User: What is the target, and where does the nanobody sit?

Advisor: It is a Cytophagales protein annotated as thymidylate synthase, possibly just one domain. The site spans strands that include target I26 and Y34 to E38, nearby loops, and a helical surface around V40, D77 and L81. Every structure here is computed, and each effect on binding reflects an interface score rather than an experiment.

User: These are the sequences, numbered sequentially with no antibody scheme.

Target: MSSPENIKYQLSPRLVASDVAGETVILDYEAGKYFGLEGVGGFVWSLIQKKGPVSLADLCGEVMVEYDVDEGTCMDDLQALMTNLKENGLIEVSS

Starting nanobody: QVQLQESGGGLVQAGGSLRLSCTVSGRTSSDYRMGWFRQAAGKGREFVAAMNWGTGSTYHTDSVKGRFTISKDSAKNTMYLQMNSLKPEDTAVYYCAHGEAYGGYFLWYPFDNWGQGTQVTVSS

Predicted starting complex, target first:
Amino acid sequence: MSSPENIKYQLSPRLVASDVAGETVILDYEAGKYFGLEGVGGFVWSLIQKKGPVSLADLCGEVMVEYDVDEGTCMDDLQALMTNLKENGLIEVSS
Amino acid sequence: QVQLQESGGGLVQAGGSLRLSCTVSGRTSSDYRMGWFRQAAGKGREFVAAMNWGTGSTYHTDSVKGRFTISKDSAKNTMYLQMNSLKPEDTAVYYCAHGEAYGGYFLWYPFDNWGQGTQVTVSS
Repeated sequence: MSSPENIKYQLSPRLVASDVAGETVILDYEAGKYFGLEGVGGFVWSLIQKKGPVSLADLCGEVMVEYDVDEGTCMDDLQALMTNLKENGLIEVSS
Repeated sequence: QVQLQESGGGLVQAGGSLRLSCTVSGRTSSDYRMGWFRQAAGKGREFVAAMNWGTGSTYHTDSVKGRFTISKDSAKNTMYLQMNSLKPEDTAVYYCAHGEAYGGYFLWYPFDNWGQGTQVTVSS
């Protein structure tokens, strides 16, 4: 199994995203589909926007600075989010 | 299957007000989001406002903050968009949308169900 910490992610070039006060992101992607993110998910999206391409390990480190979550939970939930975002065309793998 | 029906669109002068309604029927989970989107002629569709149906928490895009207010009447299964201080750039077809929420800390929700839209036209 590939190490997911080494994979880097960046925003899809086709995105049209609304700015969001706080931690909620509403995304306009491909063919009028929309995807909402709240809480830690919104924070992660902002990190990818500002710092992409970025790895899971880097994202998890940033989340743990801001939120009281253990590393195992953070990596598991982050991997599930990134998989879902990738499957929906919102992010892409850069390496 | 969730079904959404918008109403309340129309023609209004700049500075005026309208209230849109979206009636929700059919099966849905207990954890979902409702939203308002709009699309002006020749433009892409854009987010306007959303609501966590259970908690009542609301979110508005910056261009409508202070002018538009999303709300609900749970007894009528109806979401509203109160639009005040309307401007010609608010002219668009307005859609309501519904999305089921997923995930724990990393909560996400795709907006998979849409109404047919209601036209709002703001004259100068």

With this nanobody as the reference, what does F106T/L107K/F111E do in CDR3?

Advisor: Computed binding goes down sharply, and no reliable pose emerges. In the reference, binder F106 lies against target V40, L78 and L81, while L107 and F111 make backbone hydrogen bonds to target E38 and Y34. Losing three hydrophobic side chains probably hurts, but their effects cannot be separated.

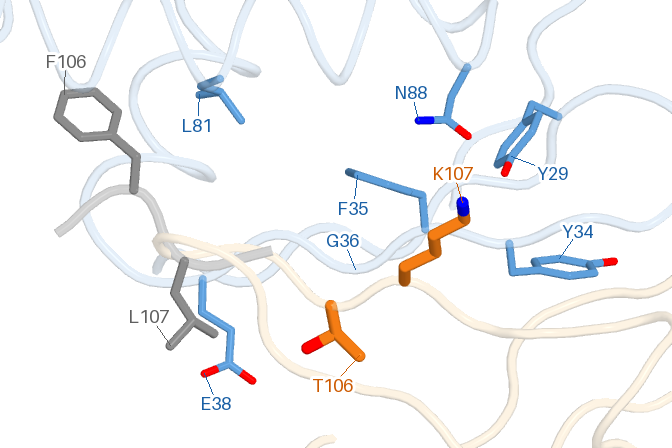
F106T and L107K overlaid on the earlier pose near target E38 and L81, with old side chains gray, new ones orange and target residues blue. These views use one predicted model apiece and draw its polar contacts as dashes; the description keeps to bonds found in a majority of the models.

User: And Y109L alone?

Advisor: It is far inferior by the score, with no dependable pose. Binder Y109 covers target I26, G36 and E38, hydrogen bonding to the last two. Glycine leaves the strand exposed, and a flat ring may cover it better than branched leucine.

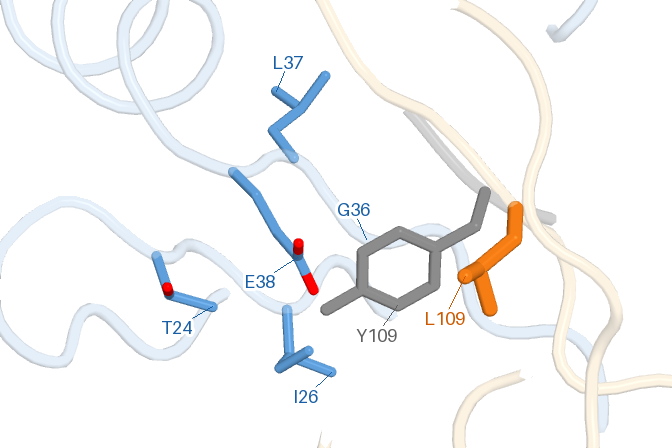
Y109L beside target I26, G36 and E38.

User: What about R33Y/W108S/F111Y?

Advisor: Computed binding drops steeply and placement is uncertain. The variant removes binder R33's salt bridge from CDR1 to target E38, strips the W108 ring from target F35, L81 and N84, and adds a hydroxyl near target Y34. Any of these could contribute.

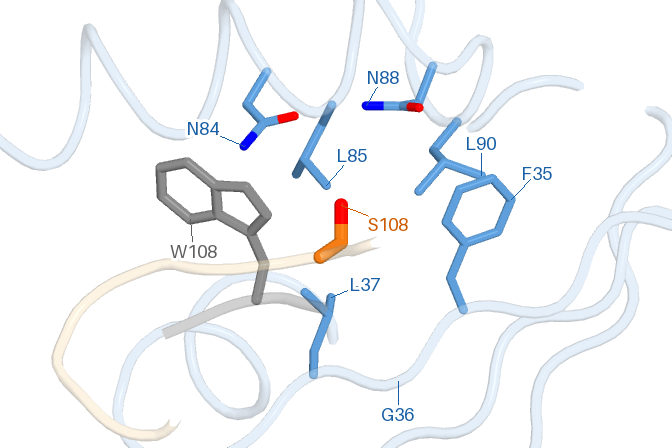
W108S with target F35, L37 and N84.

User: How does Y59H/W108T/Y109T fare?

Advisor: By the score it is much inferior, without a trustworthy pose. Binder Y59, in CDR2, rests on target T24 in the reference. Histidine alters that contact, while small threonines probably cannot cover the surface beneath the two CDR3 rings.

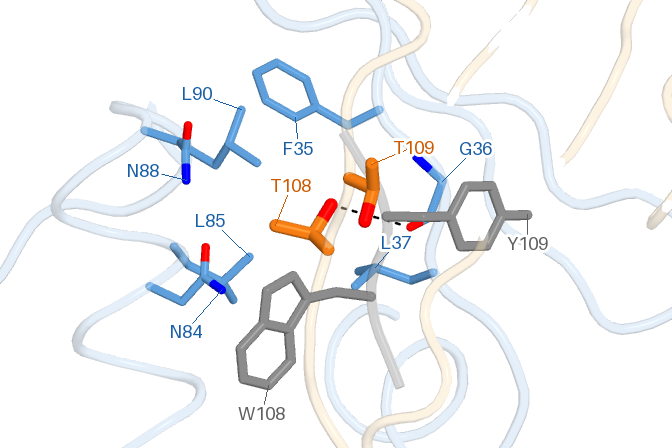
W108T and Y109T near target F35, G36 and N84.

User: And F106V/Y109N?

Advisor: Computed binding goes far down, and the pose is unresolved. Valine offers the target's helices less bulk, and asparagine replaces the ring over target G36 with a small polar group. The second edit may echo Y109L, though it is not isolated.

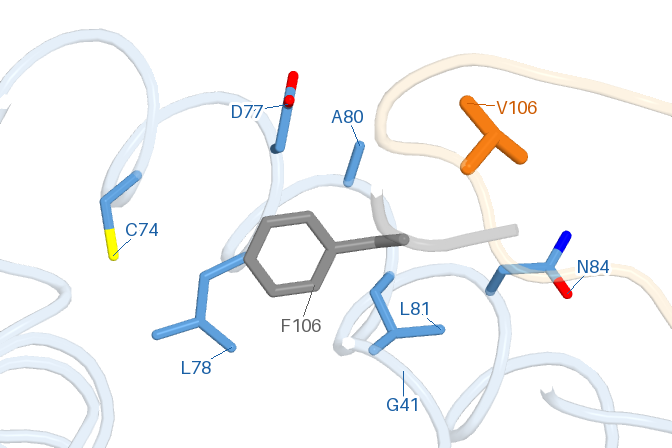
F106V overlaid on the earlier pose near target D77, L78 and L81.

User: What happens with Y59D/F106V/Y109F?

Advisor: Computed binding goes up, making this the reference. Where tyrosine simply leaned on target T24, binder D59 hydrogen bonds to it and to the backbone of E23 and T24, a role suited to a short carboxylate. Binder V106 loses target V44 and C74 but keeps V40, L78 and L81, adding a backbone hydrogen bond to D77. Binder F109 retains the ring and the bond to target G36, although the hydrogen bonds from binder 107 and 109 to target E38 disappear. No single edit can take the credit.

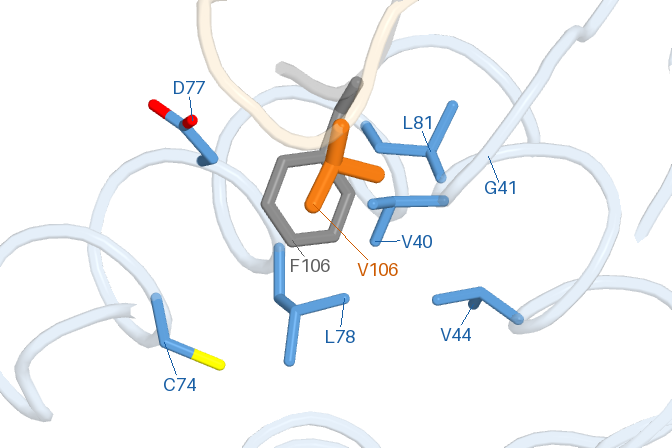
F106V among target V40, D77, L78 and L81.

User: From there, what does F111K do?

Advisor: The variant is far inferior by the score and has no convincing pose. Binder F111 lies against target I26 and Y34, with a backbone bond to Y34. Lysine could make that bond too, so the likely problem is a flexible, charged chain on a hydrophobic patch.

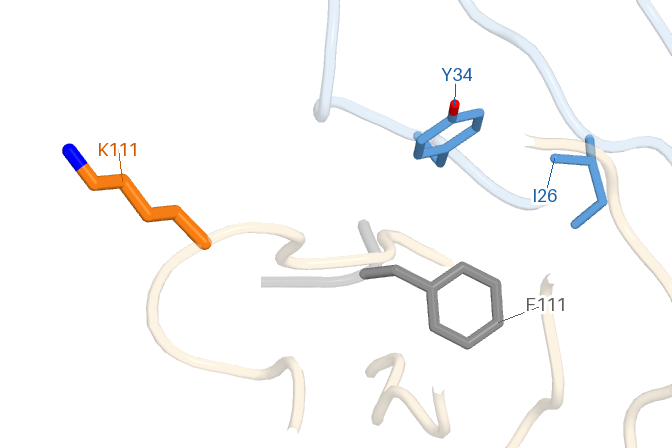
F111K overlaid on the earlier pose beside target I26 and Y34.

User: And Y105H/F109W/F111Y?

Advisor: Computed binding falls heavily, leaving no reliable pose. Binder Y105 touches target V69 in the reference, while F109 and F111 line the strands. All the replacements are aromatic, which suggests that ring size or polarity also matters somewhere in this group.

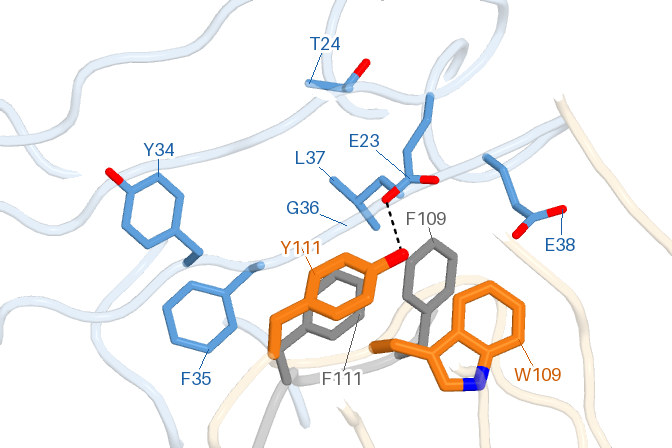
F109W and F111Y along target Y34 to E38.

User: How about R33H/D59R?

Advisor: It is much inferior by the score, with uncertain placement. Histidine is shorter than arginine and mostly neutral, a poor salt bridge partner for target E38. Arginine at binder 59 cannot accept hydrogen bonds from the target backbone as aspartate can. Either could explain the result.

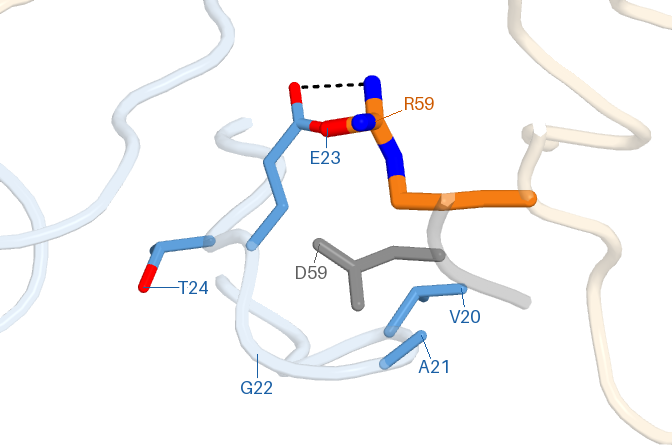
D59R near target A21 to T24.

User: What of R33L/F109I?

Advisor: Computed binding goes down. Binder L33 touches target T24 in place of the E38 salt bridge, and I109 keeps the bond to target G36 but loses L37. Binder D59 also loses its bonds to the target backbone. The lost polar contacts plausibly matter, though neither edit is isolated.

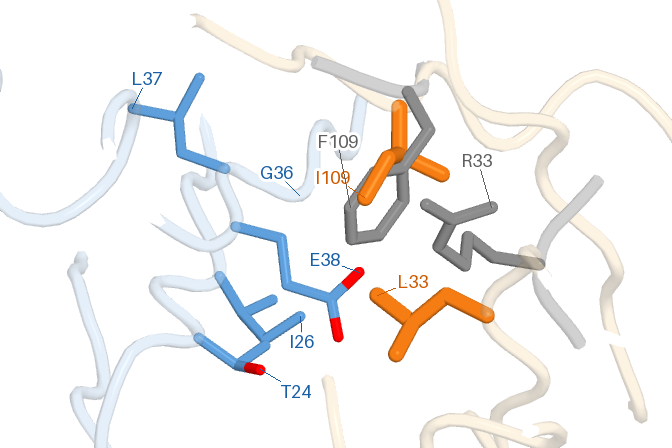
F109I and R33L near target T24, G36 and E38.

User: And P110V?

Advisor: This variant is superior by the score and becomes the reference. Binder P110 only grazes target Y34 to G36, whereas valine settles against F35. Binder F109 trades target L37 for I26, and framework W114 gains a hydrogen bond to the backbone of target G32. Removing proline's constraint may let the loop sit more snugly.

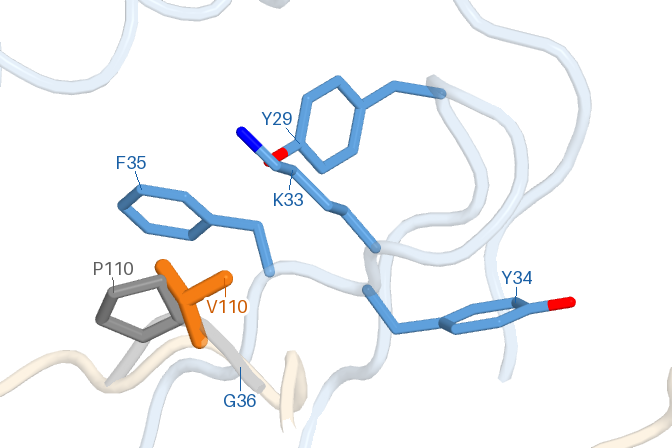
P110V beside target Y34, F35 and G36.

User: Next, L107F/F109L/V110F?

Advisor: Computed binding goes down a long way. Binder F107 reaches target E38 and F110 adds target K33, but L109 loses I26 and E38, keeping only G36. Binder D59 also approaches the like-charged target E23. The new rings apparently do not offset these changes.

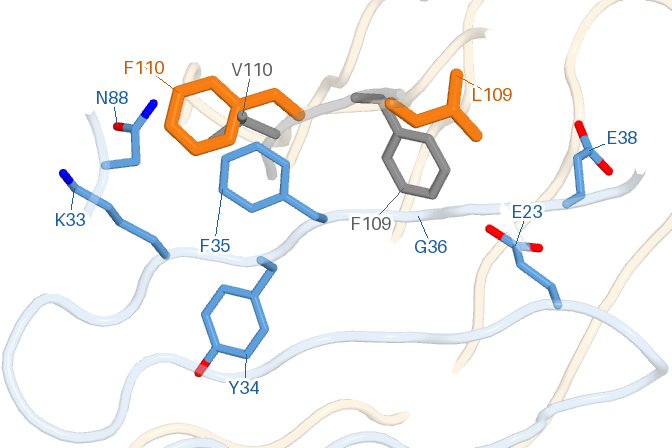
F109L and V110F near target K33, F35 and G36.

User: What does Y105L/F109M give?

Advisor: A design far inferior by the score. Binder L105 loses target Y67, and M109 loses target I26. Binder L107 regains its backbone bond to target E38, but V106 loses its bond to D77. Both edits remove rings, perhaps loosening the fit on both helices and strands.

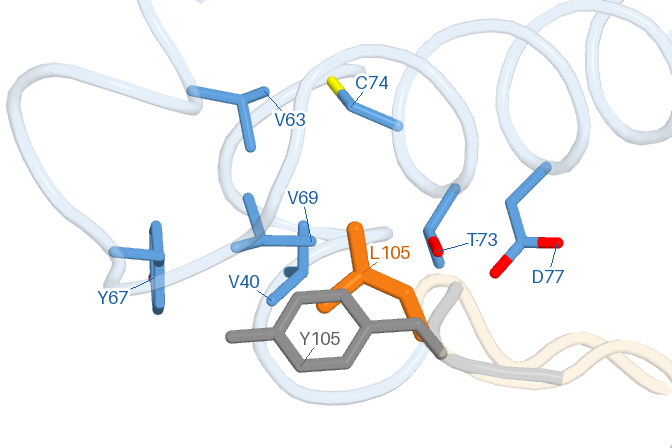
Y105L near target V40, Y67 and V69.

User: And V106Y/F111N?

Advisor: Computed binding plunges, and no pose is dependable. Tyrosine brings bulk and a hydroxyl to valine's place near target V40 and L78, though phenylalanine fits there in the starting design. Asparagine removes the ring on target I26, a loss that may mirror F111K.

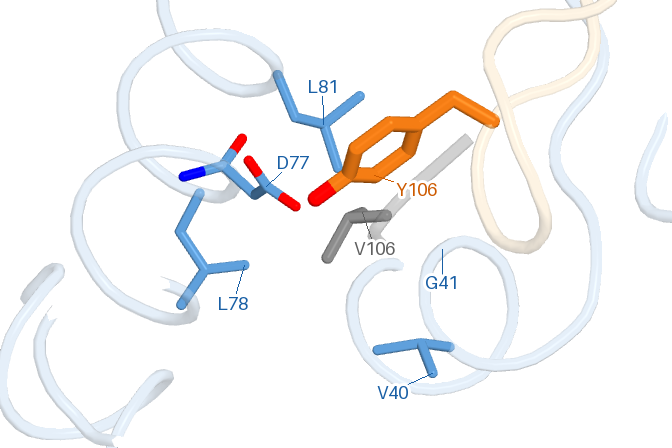
V106Y overlaid on the earlier pose near target V40, L78 and L81.

User: How does A101V/L107S do?

Advisor: Computed binding goes up, and the variant becomes the reference. Binder 101, in CDR3, has no consistent target contact before or after, and 107 only skims target L37 and G41 either way. The contacts do not explain the gain.

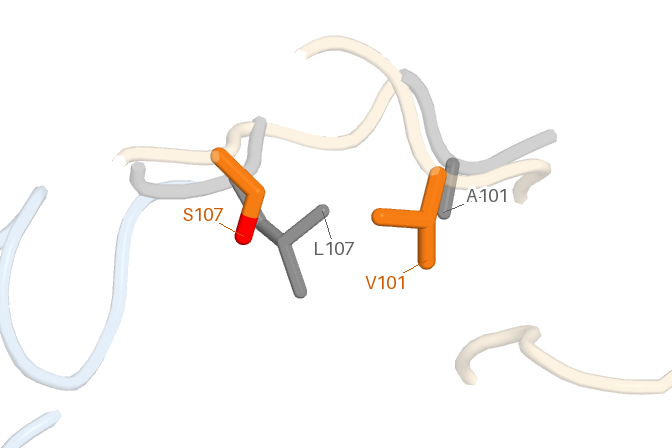
L107S and A101V, with no target residue close enough to draw.

User: What about Y105L on its own?

Advisor: It is inferior by the score. Leucine keeps target V40, V69 and the backbone bond to D77 but loses Y67, while binder F109 slips off target E38. Tyrosine's longer, aromatic reach probably suits this loop better.

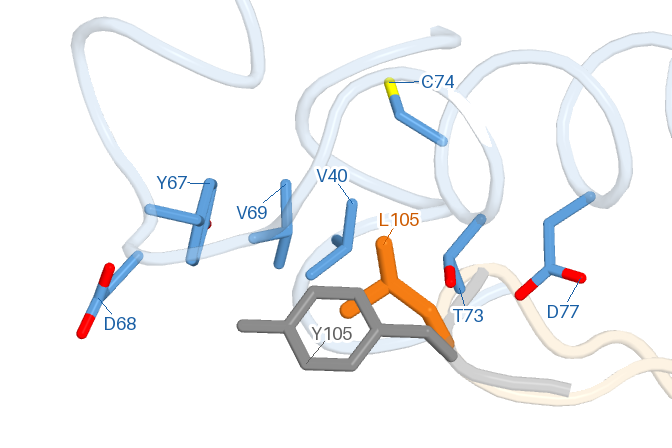
Y105L among target V40, Y67, V69 and D77.

User: Which design is best overall?

Advisor: The one carrying Y59D/A101V/F106V/L107S/Y109F/P110V. It is far superior to the start by the score, with a confidently predicted interface.

Final nanobody: QVQLQESGGGLVQAGGSLRLSCTVSGRTSSDYRMGWFRQAAGKGREFVAAMNWGTGSTDHTDSVKGRFTISKDSAKNTMYLQMNSLKPEDTAVYYCAHGEVYGGYVSWFVFDNWGQGTQVTVSS

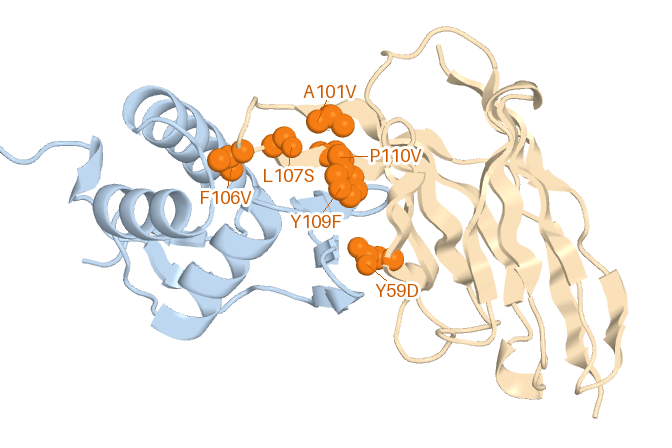
The final complex, with the target pale blue, the binder pale orange and side chains that differ from the start as orange spheres.

User: So what does this target want from a binder?

Advisor: The predictions favor a CDR3 that bonds to the backbone of target Y34 and G36 and covers the nearby surface with rings, supported by framework F37, F47 and W114. Single edits argue for aromatics at binder 105, 109 and 111, and valine over proline at 110.

With less certainty, since these only change in combination, they favor binder R33 opposite target E38, D59 at the T24 turn, a compact hydrophobic residue at 106, and W108 over target F35 and L81. A small serine is acceptable at binder 107.

They disfavor leucine at binder 105 or 109 and lysine at 111. Variants that shrink W108 or give up the R33 salt bridge also lose computed binding.